Mutating a minibinder against a Pirellulaceae response regulator receiver protein

Target, a response regulator receiver protein from Pirellulaceae, possibly one domain of it: MKSTVLFLSGDLIFASRVRAACESADKTFSLAGRLPEELNEDVGWVIVDLSTRNGVVAELMPTVSRVCPEARVVAYGPHVQVARLKGAREAGVPTVLTRGQFDAGLSSMFAD

Starting binder, 63 residues: SNVDYSGFTLSELFKALIFLGDNYPEINKEERRVFRRVVEILSKEPAYAGKVQKILDEVAARQ

Structure prediction before any mutation:
Amino acid sequence: MKSTVLFLSGDLIFASRVRAACESADKTFSLAGRLPEELNEDVGWVIVDLSTRNGVVAELMPTVSRVCPEARVVAYGPHVQVARLKGAREAGVPTVLTRGQFDAGLSSMFAD
Amino acid sequence: SNVDYSGFTLSELFKALIFLGDNYPEINKEERRVFRRVVEILSKEPAYAGKVQKILDEVAARQ
């Protein structure tokens, strides 16, 4: 049973909100400032903050496909950073949201 | 919860430290744990040690 949410972001303060959403859904929260060399097989979600970690996007989907192919991958970023949002989708990220869309969906994001 | 601090820039850690210090009476147990870990990390950096001490002094002065 996949129970870990991996949050890739440089924003330690906003991370508190993602952690709270994970705890509400009985999911394990993990915060990292870089993509781990090898993802834990228990990872069911990978969330990328494009405003602080756009650089991980190139390696993200190849790594997930190899190690935890059933993980749900979500990238989010500021509405005005169109190139980052577009680049994440072109890299194969299945769900790409604006920051506002991410915020609006966060409280129910990890429910099974 | 698990936090891997190795991938954060010093600037990102310091920005978090300022916010957590400014709000120290209101932050929760997990945020206080983050505060302590960021203090430990940044205190080892010559460019930040004095800045960290100033924040610690300001937090203490509000007691």

The binder's first strand pairs with the target strand carrying F29, L31 and A32. Nearby, target G10, L12, I13 and G33 offer a largely nonpolar surface, bordered by target S16, R19, R34 and R53. Target residues are labelled as such throughout, and all others are the binder's. Every structure and outcome here is computed rather than measured. Each candidate is made from the working design, the best so far, and compared with it.

Candidate 1 mutates S to R at position 6, L to F at 20 and E to G at 30. The old residues touch target R34, I13 and R19 respectively. After these mutations, the binder is predicted to bind tighter, and it becomes the working design. R6 lies against target R34 despite their like charges, F20 covers target I13, G30 has no lasting contact, and L13 now reaches target L12. Better nonpolar packing may help, but no mutation is isolated.

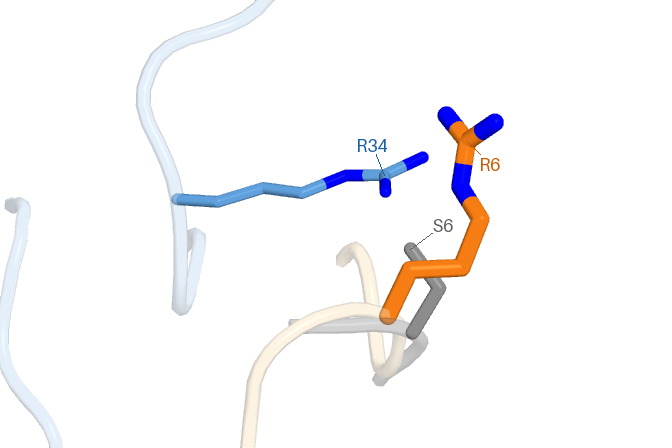
S to R at position 6 beside target R34, with the old side chain gray, the new orange and the target blue. Dashes in these pictures mark polar contacts in a single prediction; some don't hold up in repeat predictions, and the text doesn't count them.

Candidate 2 mutates S to W at position 1, N to L at 2, F to T at 8 and F to W at 20. N2 pairs with the target strand, and F8 rests on target G10, L12, L31, A32 and G33. This variant is predicted to be a far worse binder, with no reliable placement. Threonine probably cannot fill the space left by F8.

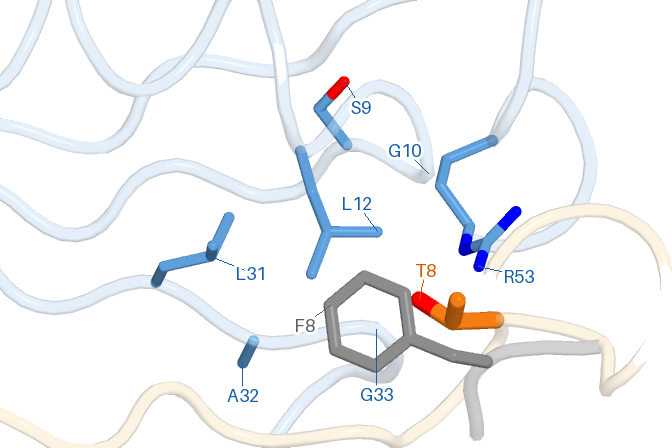
Overlay of F to T at position 8, near target G10, L12, L31, A32 and G33.

Candidate 3 mutates S to E at position 1, R to F at 6 and E to D at 12. R6 contacts target R34, and E12 forms a salt bridge with target R53. The expectation is that binding weakens greatly. D12 keeps the bridge, F6 only grazes target R34, and L13 leaves target L12. E1 bridges to target R19 but nears the acidic target E23. These mixed changes do not explain so large a loss.

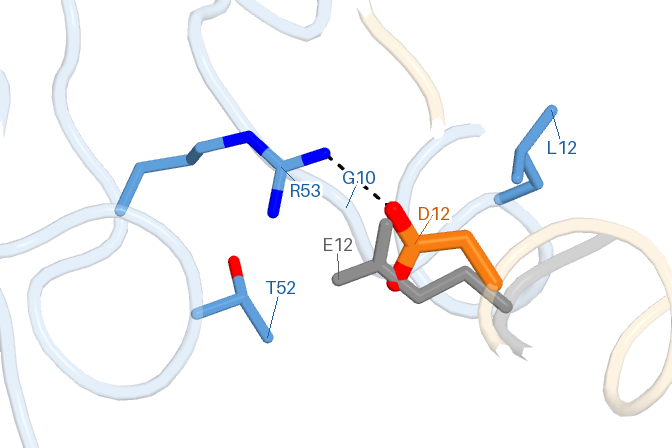
E to D at position 12, near target G10 and R53.

Candidate 4 mutates S to E at position 11, E to D at 31 and V to I at 34. Only E31 has a firm contact, hydrogen bonding to target S16. Afterward, predicted binding is about the same, and the working design stays. D31 keeps that bond and adds a salt bridge to target R19, without evident net benefit.

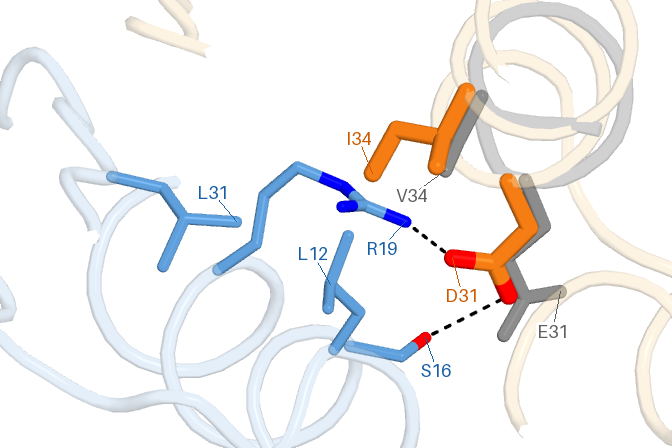
E to D at position 31 and V to I at 34, near target S16 and R19.

Candidate 5 mutates V to A at position 3, A to M at 16 and V to I at 34. V3 sits on target L31, and A16 on target L12. The variant is modelled as a far worse binder, and its position is uncertain. Since candidate 4 tolerates I34, lost packing at 3 or crowding at 16 is the likelier cause.

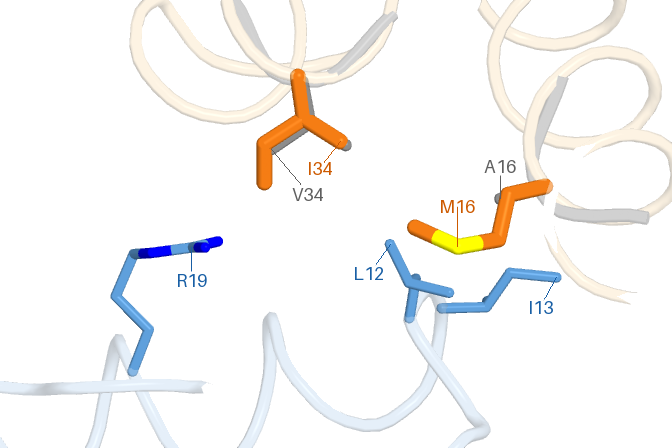
Overlay of A to M at position 16 and V to I at 34, near target L12, I13 and R19.

Candidate 6 mutates V to I at position 3, E to D at 12, L to I at 13 and A to F at 16. L13 and A16 both meet target L12. The prediction is that binding weakens sharply, with no dependable complex. A ring may not fit where alanine sits.

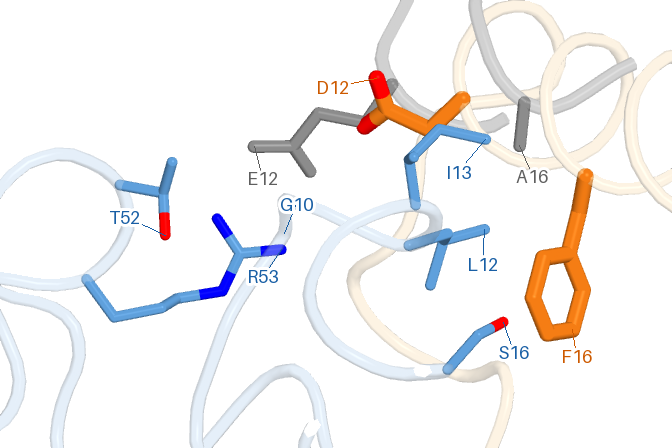
A to F at position 16 and E to D at 12, near target L12, I13 and R53.

Candidate 7 mutates R to Q at position 6, F to G at 8, E to K at 12 and E to D at 31. F8 covers the nonpolar patch, and E12 pairs with target R53. With these changes, the binder is expected to bind far more loosely, and it cannot be placed with confidence. Losing the ring and facing arginine with lysine are both plausible causes.

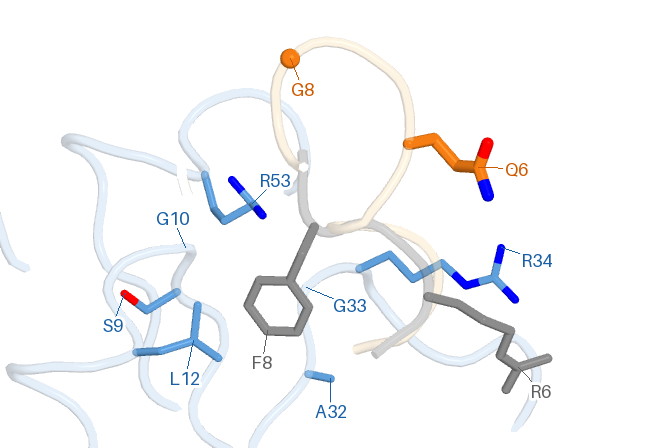
Overlay of F to G at position 8 and R to Q at 6, near target G10, G33 and R34.

Candidate 8 mutates D to R at position 4, E to F at 12, F to L at 19 and F to R at 20. D4 pairs with target L31, E12 with target R53, and both rings touch target I13. The computed result is a much poorer binder with no settled arrangement. Removing acids and adding arginines probably suits this arginine-bordered site badly.

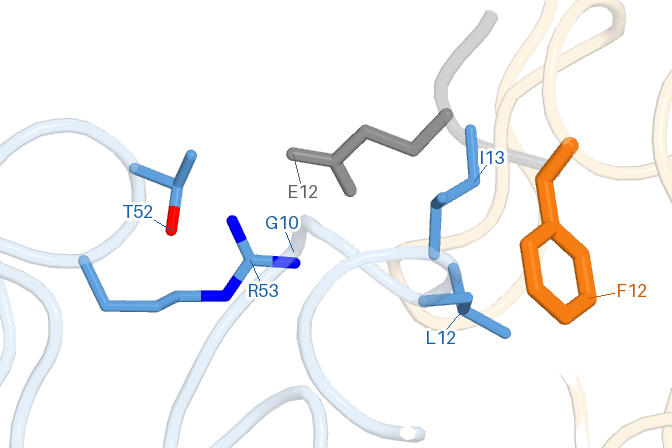
Overlay of E to F at position 12, near target G10 and R53.

Candidate 9 mutates S to R at position 1, D to S at 4 and K to Y at 15. D4 contacts target L31 and A32, while the others only brush the target. Binding is expected to weaken greatly. The binder docks differently, with S4 disengaged and Y15 on target A32 and G33, so the new ring may compete for F8's place.

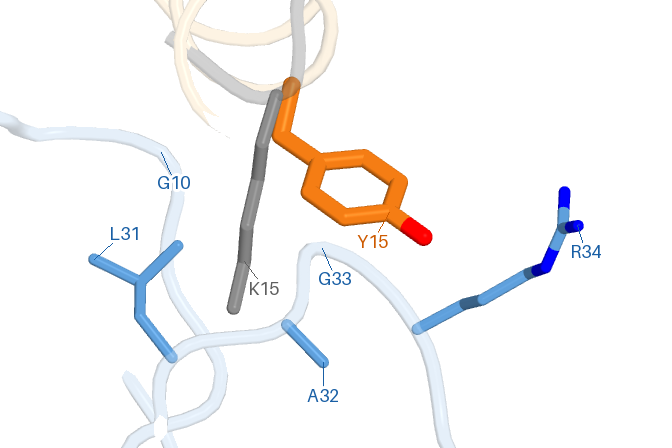
Overlay of K to Y at position 15, near target A32 and G33.

Candidate 10 mutates R to S at position 6, F to L at 20 and A to R at 49. R6 and F20 touch target R34 and I13 respectively, and A49 has no stable contact. Afterward, the binder is predicted to hold far more loosely. S6 only skims target R34, L20 and R49 hold nothing, and A16 leaves target L12. This suggests that R6, F20 or both matter, though R49 could contribute.

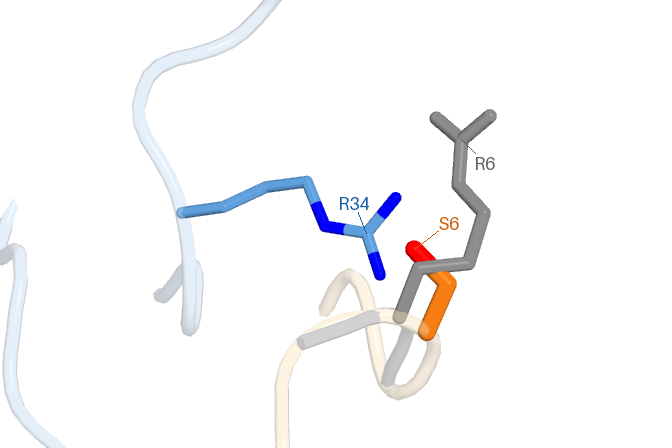
R to S at position 6, beside target R34.

Candidate 11 mutates N to H at position 2, F to M at 19 and E to Y at 31. The old residues meet the target's strand, I13 and S16 respectively. The variant is predicted to be a far worse binder. It sits differently, with H2 detached, M19 around target G10 and G33, and Y31 on target D11 and I13. Disturbing several anchors together probably undoes the original fit.

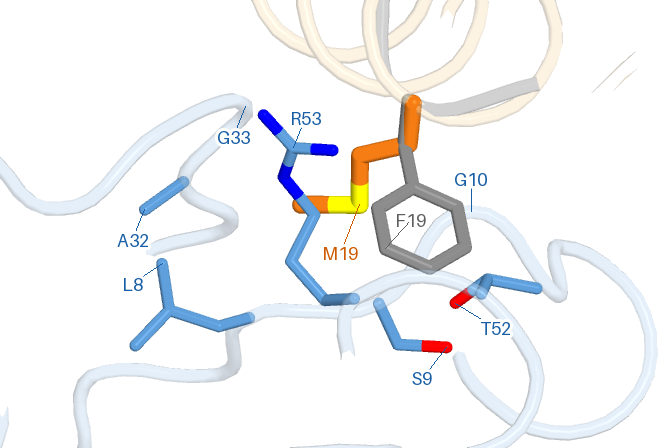
Overlay of F to M at position 19, near target G10, G33 and R53.

Candidate 12 mutates E to R at position 12, K to A at 15, F to Y at 20 and E to A at 31. The glutamates engage target R53 and S16. Modelling suggests that binding weakens severely, and gives no trustworthy placement. Repulsion from target R53 and the lost hydrogen bond are likely contributors.

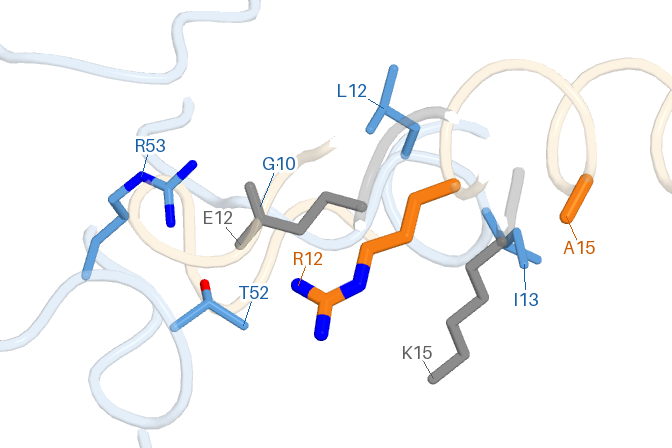
Overlay of E to R at position 12 and K to A at 15, near target I13 and R53.

Candidate 13 mutates N to F at position 2, K to F at 15 and A to G at 16. N2 pairs with target F29 and L31, K15 grazes target I13, and A16 meets target L12. After these mutations, predicted binding is looser. The binder reorients, with F2 off the strand and F15 on target S9, G10, A32 and G33. As in candidate 9, a ring at 15 may encourage a rival arrangement.

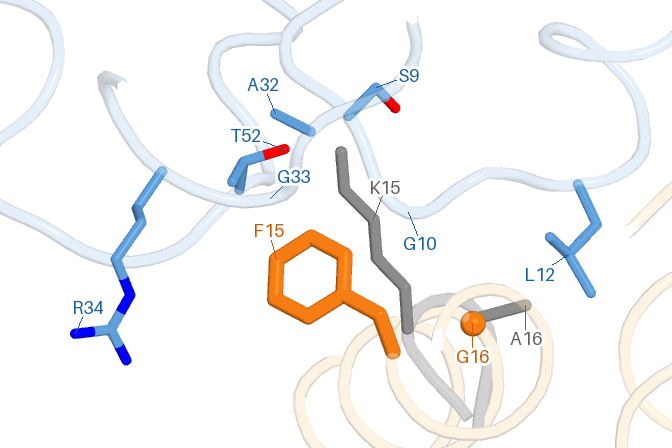
Overlay of K to F at position 15 and A to G at 16, near target G10, L12 and G33.

Candidate 14 mutates R to F at position 6, G to E at 7, E to A at 12 and E to I at 31. The G7 backbone and E12 hold target R53, and E31 bonds to target S16. This is computed to be a far worse binder, with no clear docking. The loss of polar partners for target R53 and S16 may be responsible.

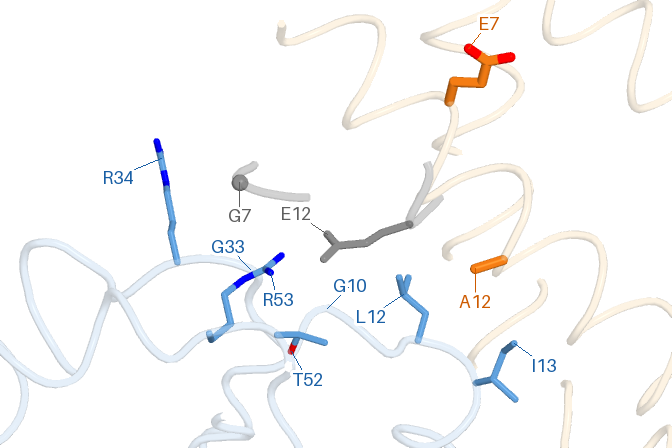
Overlay of E to A at position 12 and G to E at 7, near target R34 and R53.

Candidate 15 mutates D to E at position 4, K to R at 15, A to V at 16 and F to W at 19. D4 pairs with target L31, A16 touches target L12, and F19 touches target I13. The expectation is much weaker binding. The binder shifts, W19 spreads from target L12 to F29 and L31, and positions 2 to 4 lose their hold on target L31. Tryptophan may gain its contacts at the strand's expense.

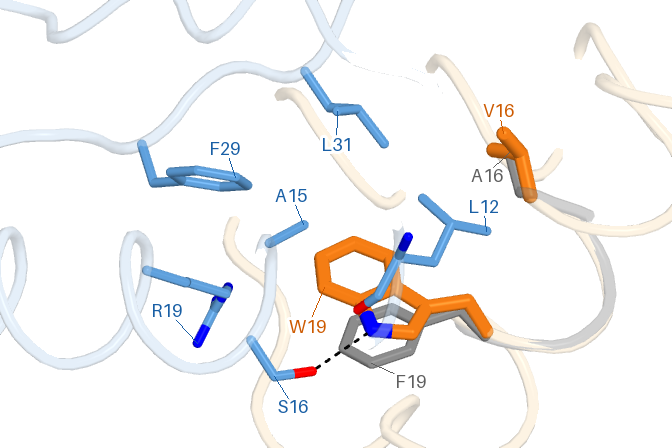
F to W at position 19 and A to V at 16, near target L12, S16, F29 and L31.

Candidate 16 mutates S to N at position 1, E to H at 12, F to I at 19 and E to L at 31. E12, F19 and E31 contact target R53, I13 and S16 respectively. With these mutations, modelled binding is far looser and the placement is unresolved. Removing both acids is again a plausible cause.

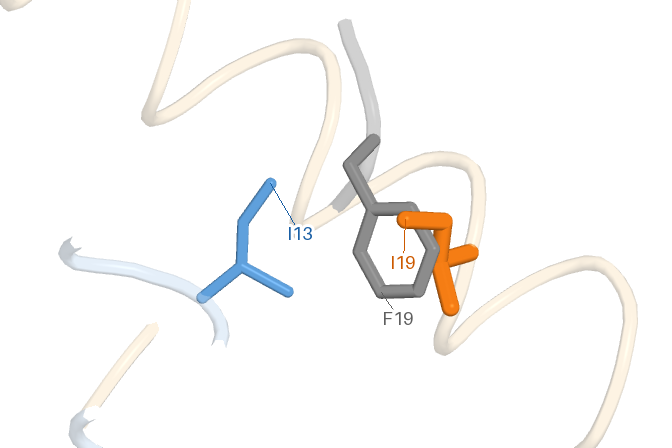
Overlay of F to I at position 19, beside target I13.

Candidate 17 mutates N to S at position 28, G to D at 30, E to D at 31 and V to I at 34. N28 and G30 have no lasting contact, E31 bonds to target S16, and V34 grazes target L12 and R19. The variant is predicted to be a better binder and becomes the working design. Both aspartates form salt bridges with target R19, although D30 lies near target E23, and D31 still bonds to target S16. Candidate 4 includes D31 and I34 without a gain, which points toward D30, though S28 and the absence of E11 cannot be excluded.

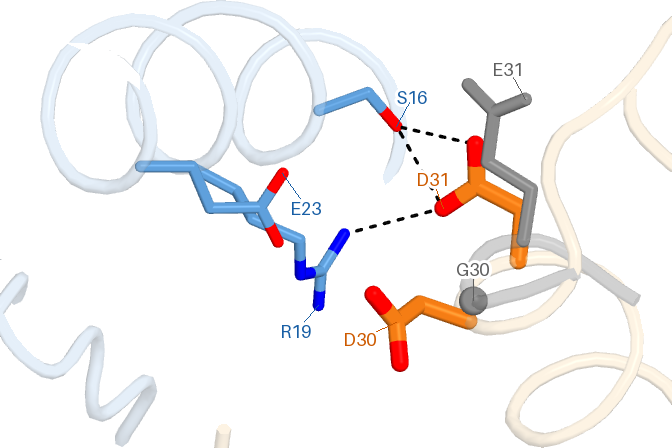
E to D at position 31 and G to D at 30, near target S16, R19 and E23.

Candidate 18 mutates G to N at position 7, L to Y at 13 and A to I at 16. The G7 backbone bonds to target R53, and the others touch target L12. The prediction is that binding weakens greatly. Those contacts persist, and N7 lies on target G33 and R34 while R6 loses its packing there. Crowding is possible, but the contacts give no clear explanation.

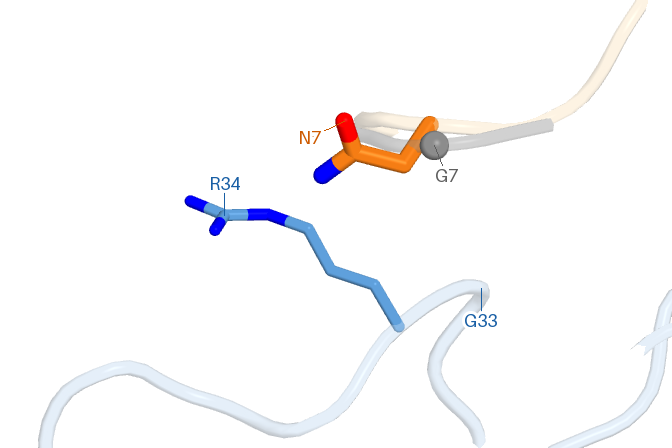
G to N at position 7, near target G33 and R34.

The best design is candidate 17, which differs from the start by R6, F20, S28, D30, D31 and I34 and is predicted to bind far better than it: SNVDYRGFTLSELFKALIFFGDNYPEISKDDRRIFRRVVEILSKEPAYAGKVQKILDEVAARQ

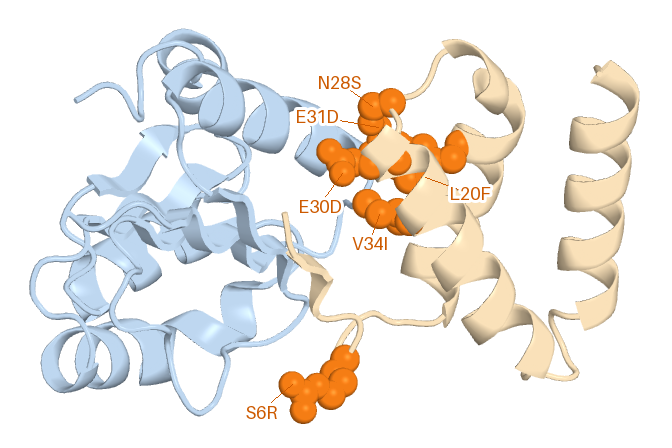
The final complex, with the target pale blue, the binder pale orange and side chains that differ from the start as orange spheres.

The predictions favor a binder that pairs its backbone at positions 2 to 4 with target F29 and L31 and seats a phenylalanine at 8 on the adjoining nonpolar patch. They favor leucine at 13 and a small alanine at 16 against target L12, and phenylalanines at 19 and 20 against target I13. Around the edge, they favor glycine at 7 and glutamate at 12 for target R53, and aspartates at 30 and 31 for target R19, with 31 also bonding to target S16. Arginine at 6 is accommodated beside target R34. They disfavor designs that shrink position 8, replace the glutamate at 12, put a ring at 15, enlarge 16 or remove the acid at 31. Every candidate combines mutations, so each of these preferences is an inference.